# Mutating a nanobody against a MarR family protein

The target is a MarR family protein from Alphaproteobacteria.

Target sequence: MQKKALDGYISYALATAHRSVDMSIKARLKKHGVQLEAWRIMECLNAENHLTMGALAKAVLINPPTLSKLVDRMVSDGLVHRLIAVSDHRQINLLLTDLGRHRMLKIRKDVEDQDEVLIGKLDGREQSVLIDLLFKLSN

Starting nanobody (VHH), numbered sequentially along the chain: QLQLVESGGGLVQAGGSMRLSCAASRNIRGFYMGWHRQAPGKQRELVAKIRKSITDYADSVKGRFTISRDNTKNTVYLQMNSLKVEDTAVYYCAAVTFAVGADYWGQGTQVTVSS

Modelled complex:
Amino acid sequence: MQKKALDGYISYALATAHRSVDMSIKARLKKHGVQLEAWRIMECLNAENHLTMGALAKAVLINPPTLSKLVDRMVSDGLVHRLIAVSDHRQINLLLTDLGRHRMLKIRKDVEDQDEVLIGKLDGREQSVLIDLLFKLSN
Amino acid sequence: QLQLVESGGGLVQAGGSMRLSCAASRNIRGFYMGWHRQAPGKQRELVAKIRKSITDYADSVKGRFTISRDNTKNTVYLQMNSLKVEDTAVYYCAAVTFAVGADYWGQGTQVTVSS
């Protein structure tokens, strides 16, 4: 494959690596009929109660309008419940349903297995350095 | 929200050992956990960090300190051996994630190593 001028840019290298990783994870999720972002929402709700929509959007890496549409679909599919926040009307309390939690856990196993395959390309020191560099670039 | 509470600090003689604990208020799954320290008049520095089974240490503590975690107890430990006076500092537990919000920090625990 011919080397292209874009290969000299770190932003392009990161986009290429992200695309490769993203495609492999999405392939594992396809059999569950759940978008990657929907699974991320379920994981966040399992880990934390009482998130604002803004905080959740940031955590799952999508914009708030897209998050709102996805949450509506997940409510319709019985994966999450909306609750009324009594102390702050700007916050929306979301809870996993029993169905949502069950599906989240099944998907988690596949995601963890795929994550281990991906990380397995790196030794322990390479993994540590990579994580440090990603934090530096993200801040 | 994640709250972190350190314990186990105190006074110890040089050459001694001490184990710090960091109890998390909930599941620490998905967090990169670490210990930092701040000696008087110095900047806070990373001491040790752990993700799953991968650990990393500052050069000044390699071979003397060991970080570990127990996910069933939502707790991270720092075993400190062969302590030196230079290890005197406030030790902070930290949790970091790529998912946005903030780094989470404990209140700190004082470790004082006397000669």

All structures and binding effects described here are predicted by a model, and none is an experimental result.

## Trial 1: G101H and D103E

Per the model, G101H with D103E probably enhances recognition of the target. In the starting design, neither CDR3 position has a steady contact. The new H101 lies against target F135, S138 and N139 and hydrogen-bonds to N139 and the F135 backbone, while the longer E103 also reaches F135. Elsewhere, binder D56 gains a salt bridge to target R125. Engaging the target's C-terminal end plausibly helps. This variant becomes the template, the best design so far, on which further mutations are made.

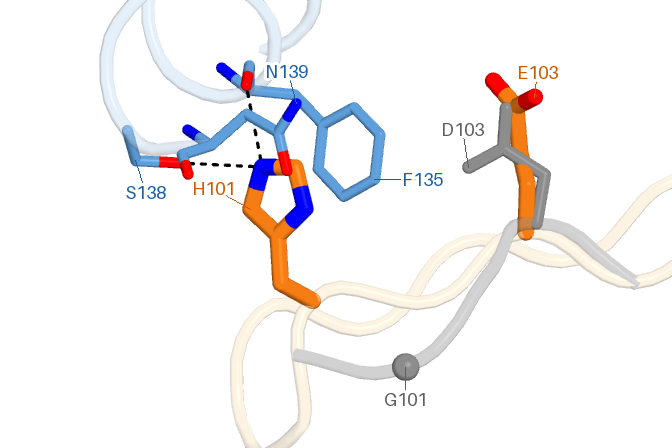
G101H and D103E near target F135, S138 and N139, with the old binder laid onto the new pose, old side chains gray, new ones orange and target residues blue. Here and below, any dashes link polar atoms that lie close in one sampled model; the text goes by what most predictions agree on, which may be fewer bonds.

## Trial 2: Y32F and K52R

Against the target, Y32F with K52R makes for a better predicted binder. In CDR1, F32 rests on target I131 as the tyrosine does, so that contact needs no hydroxyl. In CDR2, R52 keeps the lysine's salt bridge to target D115, adds another to E116 and leans on E112. The broad guanidinium group seems well suited to this acidic helix face, though neither mutation is tested alone. Both enter the template.

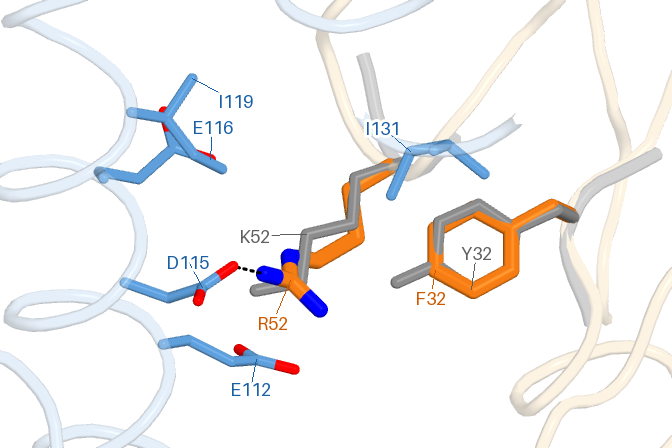
K52R and Y32F with target E112, D115, E116, I119 and I131.

## Trial 3: R29H and G30S

The R29H, G30S variant is predicted to bind the target about as well as the template. R29 in CDR1 forms a salt bridge with target E112 but also presses against the like-charged R108. H29 hydrogen-bonds to both, so losing an attraction may be offset by losing a repulsion. Binder position 30 has no lasting contact as glycine or serine. The template is unchanged.

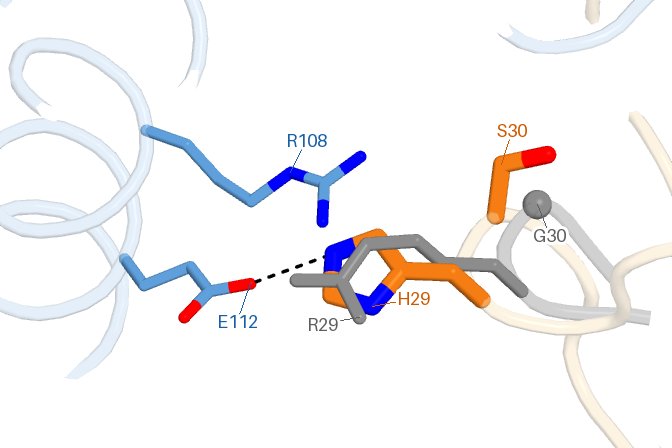
R29H and G30S with target R108 and E112.

## Trial 4: R51H and F98W

R51H with F98W: a much worse binder in the prediction. The model cannot place this variant reliably, leaving only the old contacts to reason from. R51 in CDR2 pairs with target D115, lies on I119 and hydrogen-bonds to Q127. F98 in CDR3 sits on target I131, L134 and F135. Histidine is shorter than arginine and mostly neutral, and tryptophan may be too bulky for the hydrophobic patch. Neither is kept.

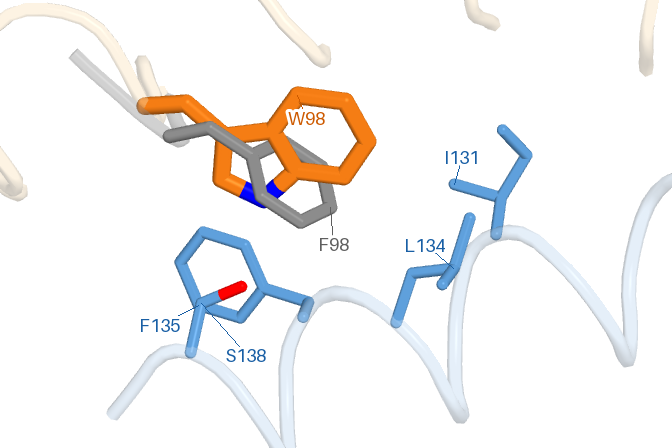
F98W with target I131, L134, F135 and S138.

## Trial 5: R26E and R52H

Per the model, R26E with R52H probably impairs recognition of the target severely. No dependable pose emerges. In the template, both arginines face acids: R26 in CDR1 pairs with target E48, and R52 with target D115 and E116. Reversing one charge and largely removing the other would be expected to undo those attractions. The template keeps both arginines.

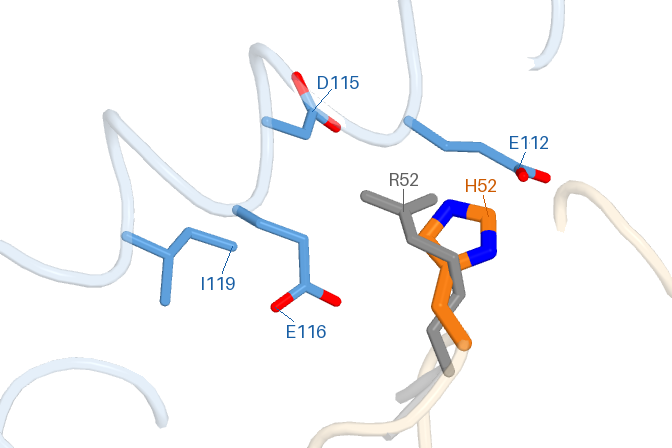
R52H with target E112, D115, E116 and I119.

## Trial 6: R51N and H101Y

Against the target, R51N with H101Y makes for a worse predicted binder. The short, neutral N51 gives up target D115, I119 and Q127 and only grazes I131. Y101 still touches target N139 but lacks the histidine's hydrogen bonds and packing at F135 and S138. Binder D56 and A99 also stop resting on target R125 and A59, respectively. Polar contacts disappear at both mutated sites, so either could be responsible. The pair is dropped.

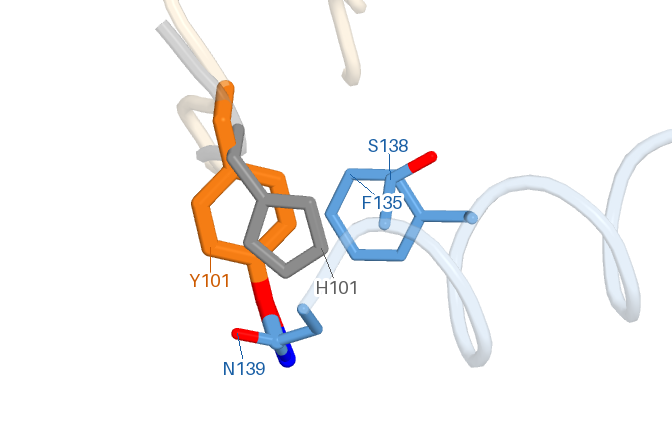
H101Y with target F135, S138 and N139.

## Trial 7: F32H and R51K

The F32H, R51K variant is predicted to bind the target far worse. Its placement is too uncertain to read contacts from. H32 puts a more polar ring where phenylalanine meets the hydrophobic target I131. K51 retains a positive charge, but its compact amine may not serve target D115 and Q127 together as arginine does. Both explanations are tentative, and the template stands.

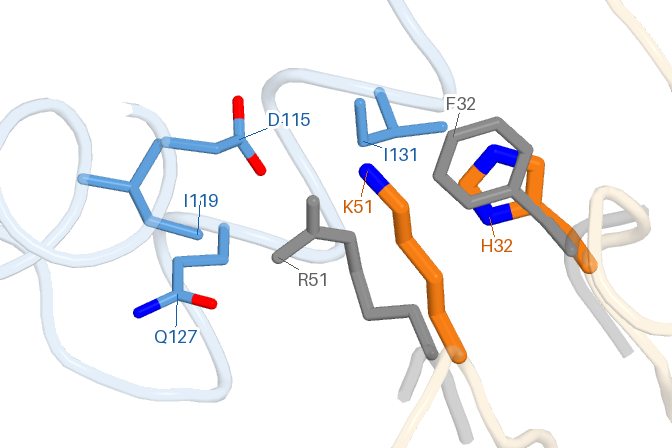
R51K and F32H with target D115, I119, Q127 and I131.

## Trial 8: T97A and A99I

T97A with A99I: a worse binder, as modelled. Little changes at these CDR3 sites, since position 97 still brushes target F135 and position 99 still meets target A59. Farther away, binder R26 loses its salt bridge to target E48. The local contacts do not explain the decline, although a shift in loop shape is possible. Neither mutation is carried forward.

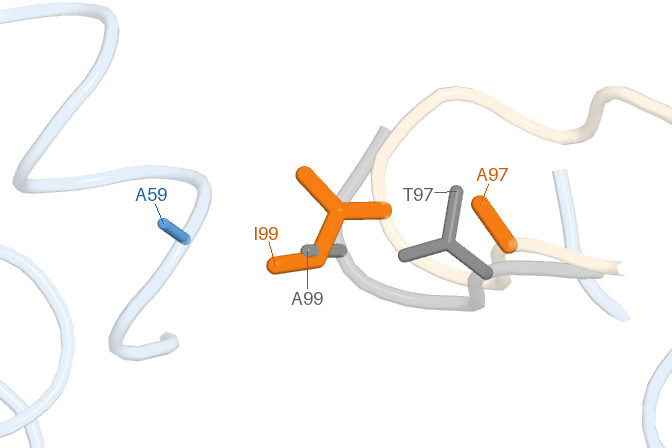
A99I and T97A with target A59.

## Trial 9: R51Y and H101N

Per the model, R51Y with H101N probably impairs recognition of the target greatly. Y51 hydrogen-bonds to target D115 and touches I131, but it cannot form the arginine's salt bridge. N101 hydrogen-bonds to target N139 and the S138 backbone while letting go of F135. Other packing falls away too, including binder F98 on target I131. Hydrogen bonds alone seem a poor replacement for the charge and packing lost. The template stays.

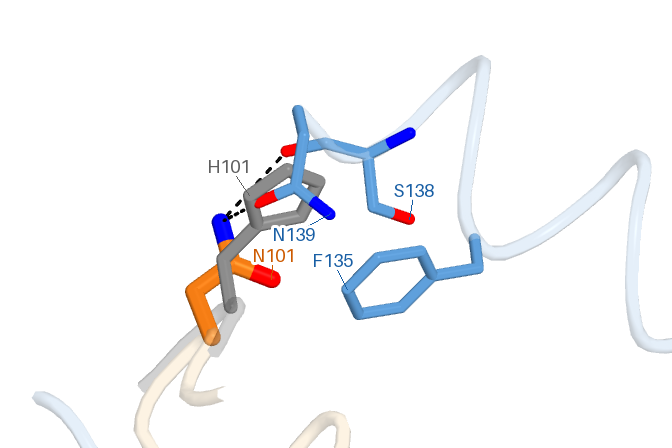
H101N with target F135, S138 and N139.

## Trial 10: I54N and F98Y

Against the target, I54N with F98Y is expected to make for a far worse binder. N54 in CDR2 stays on target Q127 and adds a hydrogen bond to it. Y98 keeps the phenylalanine's hydrophobic contacts and hydrogen-bonds to the backbone of target I131 and F135. Meanwhile, binder H101 loses its hold on target F135 and N139. The added hydroxyl may disturb how CDR3 sits, though a cost from N54 cannot be excluded. Both are discarded.

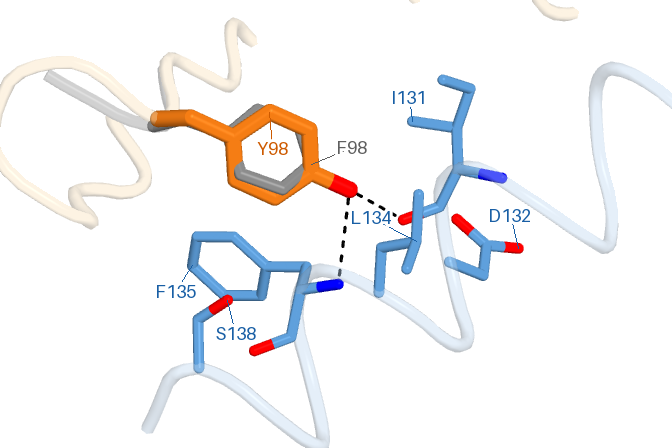
F98Y with target I131, D132, L134, F135 and S138.

## Trial 11: I54R and H101Y

The I54R, H101Y variant binds the target much worse in the model. R54 keeps the contact with target Q127, reaches I119 and forms a salt bridge with E116. Y101 merely rests on target S138, without the histidine's hydrogen bonds. That loss echoes trial 6 and may outweigh the new salt bridge. Another arginine near binder R51 and R52 could also crowd positive charge into CDR2. The template is retained.

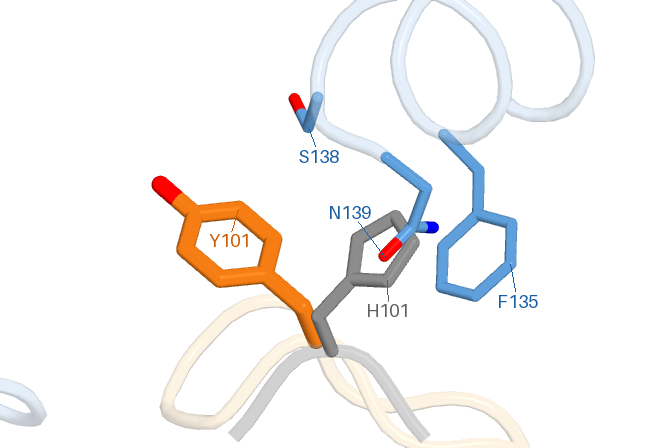
H101Y with target F135, S138 and N139.

## Trial 12: R51Y and A102Q

R51Y with A102Q: a far worse predicted binder. Y51 lies on target I131, abandoning the arginine's contacts with D115, I119 and Q127. Q102 loses the alanine's faint touch on target F135. Binder D56 ends up near the like-charged target D132, and binder F98 comes off target I131. Since A102 contributes so little contact, losing R51 is the likelier cause, although glutamine could alter CDR3. Neither mutation is adopted.

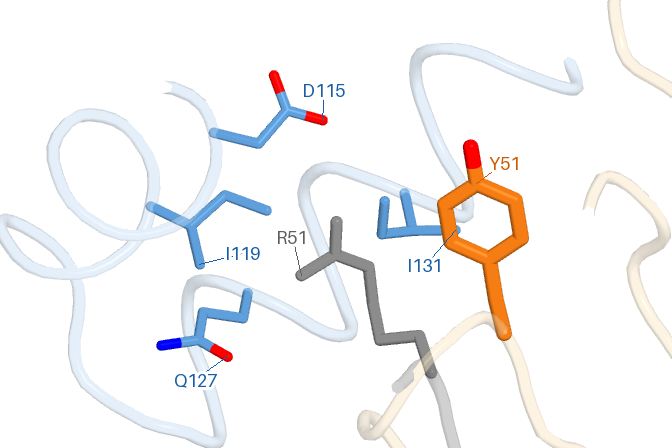
R51Y with target D115, I119, Q127 and I131.

## Trial 13: R51Y and H101L

Per the model, R51Y with H101L probably impairs recognition of the target. Y51 again settles on target I131 and leaves D115 without this salt bridge. L101 touches target S138, but its hydrocarbon side chain cannot reproduce the histidine's hydrogen bonds. Binder A99 also parts from target A59. Both sites exchange polar interactions for simple packing, which appears to suit them less well. The template remains as it is.

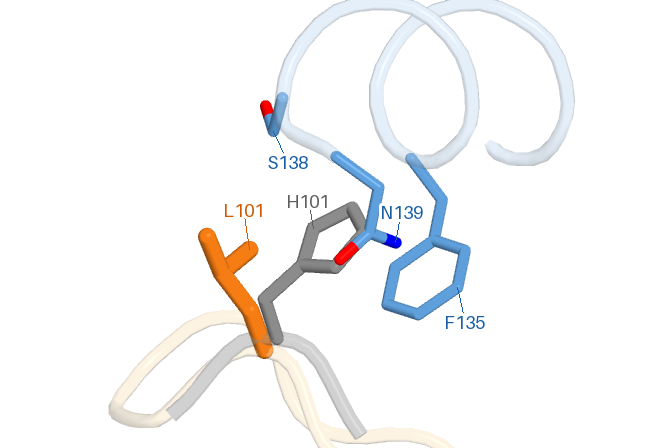
H101L with target F135, S138 and N139.

## Trial 14: V96F and H101Q

Against the target, V96F with H101Q makes for a much worse binder, by prediction. F96 in CDR3 contacts target F135 as valine does, so its bulk brings no new partner. Q101 only skims target S138 and N139, and binder D56 no longer lies against target R125. Flexible glutamine seems unable to stand in for the histidine ring despite being polar, and F96 may also crowd the loop. The pair is set aside.

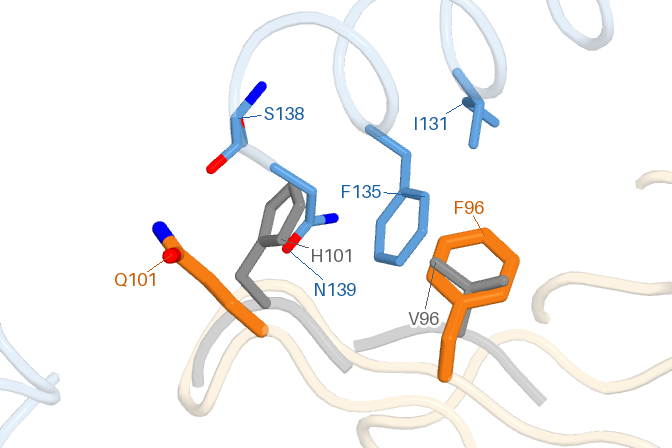
H101Q and V96F with target I131, F135, S138 and N139.

## Trial 15: R26E and F98T

The R26E, F98T variant is computed to bind the target far worse. The model finds no convincing arrangement for the complex. Judging from the template, E26 would face target E48 with the same charge, and the small T98 could hardly cover target I131, L134 and F135 as a phenyl ring does. As in trial 5, the charge reversal cannot be separated from its companion mutation. Neither joins the template.

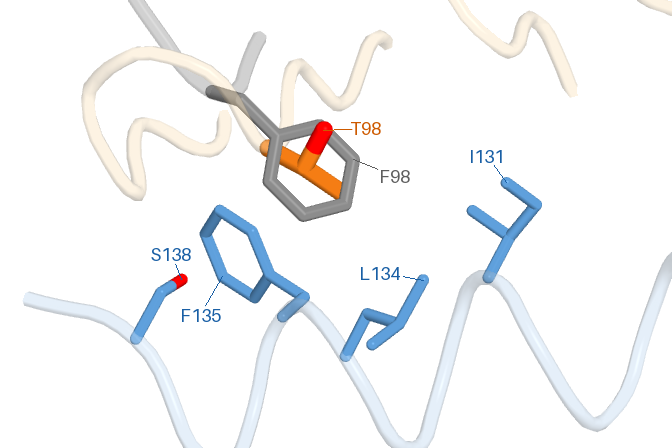
F98T with target I131, L134, F135 and S138, the variant laid onto the earlier design's pose.

## Trial 16: F32R and R52K

F32R with R52K: a much worse binder, according to the model. R32 trades packing on target I131 for a salt bridge with D132. K52 scarcely reaches target D115 and has none of the arginine's contacts with E112 and E116. Binder R51 also loses its salt bridge to target D115. The new charge pair apparently cannot make up for a looser hold on the acidic helix and the lost hydrophobic contact. F32 and R52 stay in the template.

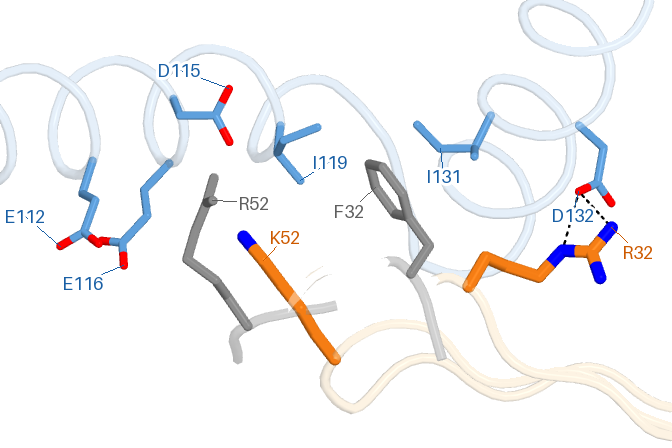
R52K and F32R with target E112, D115, E116, I119, I131 and D132.

## Trial 17: I54T and T97S

Per the model, I54T with T97S probably enhances recognition of the target. T54 preserves the isoleucine's packing on target Q127 and adds a hydrogen bond, while S97, like threonine, only brushes target F135. N54 makes the same kinds of contact in trial 10, so that bond is no guarantee of improvement, and threonine's branched shape or the change at 97 may matter. Binder H101 loses its hydrogen bond to the target F135 backbone, which therefore looks dispensable. Both mutations enter the template.

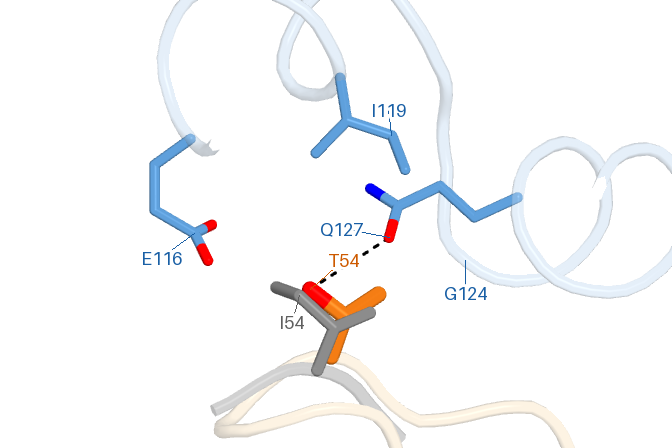
I54T with target E116, I119, G124 and Q127.

## Trial 18: V96L and A99M

Against the target, V96L with A99M makes for a better predicted binder. L96 keeps the valine's contact with target F135. A99 has no stable contact in the current template, whereas M99 reaches target A59. Binder H101 also picks up a hydrogen bond to target S138. These longer, flexible side chains may fit more easily than the stiffer F96 and I99 tried earlier, though their separate contributions are unknown. Both are kept.

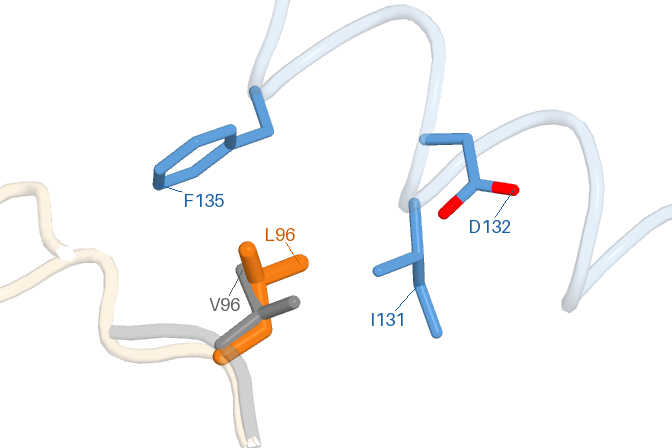
V96L with target I131, D132 and F135.

## The final design

The best design overall comes from trial 18 and is predicted to bind far better than the starting nanobody. It carries Y32F, K52R, I54T, V96L, T97S, A99M, G101H and D103E.

Final sequence: QLQLVESGGGLVQAGGSMRLSCAASRNIRGFFMGWHRQAPGKQRELVAKIRRSTTDYADSVKGRFTISRDNTKNTVYLQMNSLKVEDTAVYYCAALSFMVHAEYWGQGTQVTVSS

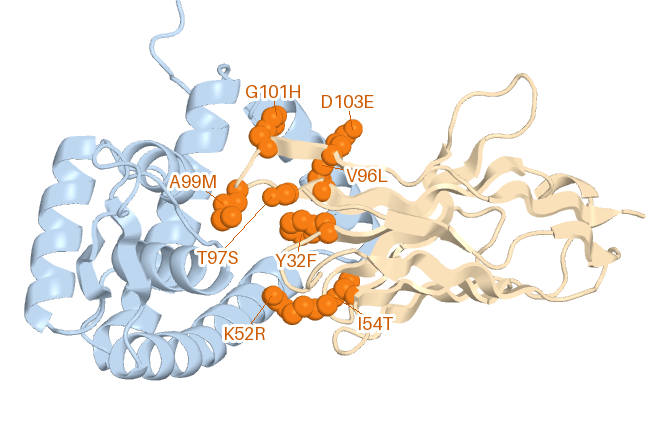
The whole final complex, with the target pale blue, the binder pale orange and the side chains that differ from the start as orange spheres.

## What this target wants from a binder

Mutations are always tested in pairs here, so preferences at single positions are inferences. The predictions favor arginine at binder positions 51 and 52, facing the target's acidic helix around D115 and E116. Further salt bridges join binder R26, K49 and D56 to target E48, D132 and R125, respectively. Binder position 29 tolerates arginine or histidine, and threonine suits position 54 beside target Q127.

On the target's hydrophobic patch of I131, L134 and F135, the predictions favor phenylalanine at binder positions 32 and 98 and leucine at 96, with E103 alongside. They also favor a small serine at 97, a flexible methionine at 99 to reach target A59, and histidine at 101, which combines packing with hydrogen bonding at the target's C-terminal end.

The predictions argue against replacing binder R51, R52 or H101, reversing the charge at 26, putting polar or charged residues at 32, changing the size or polarity of F98, and placing an aromatic ring at 96. A new hydrogen bond or salt bridge is unlikely to improve predicted binding if these central contacts are lost along the way.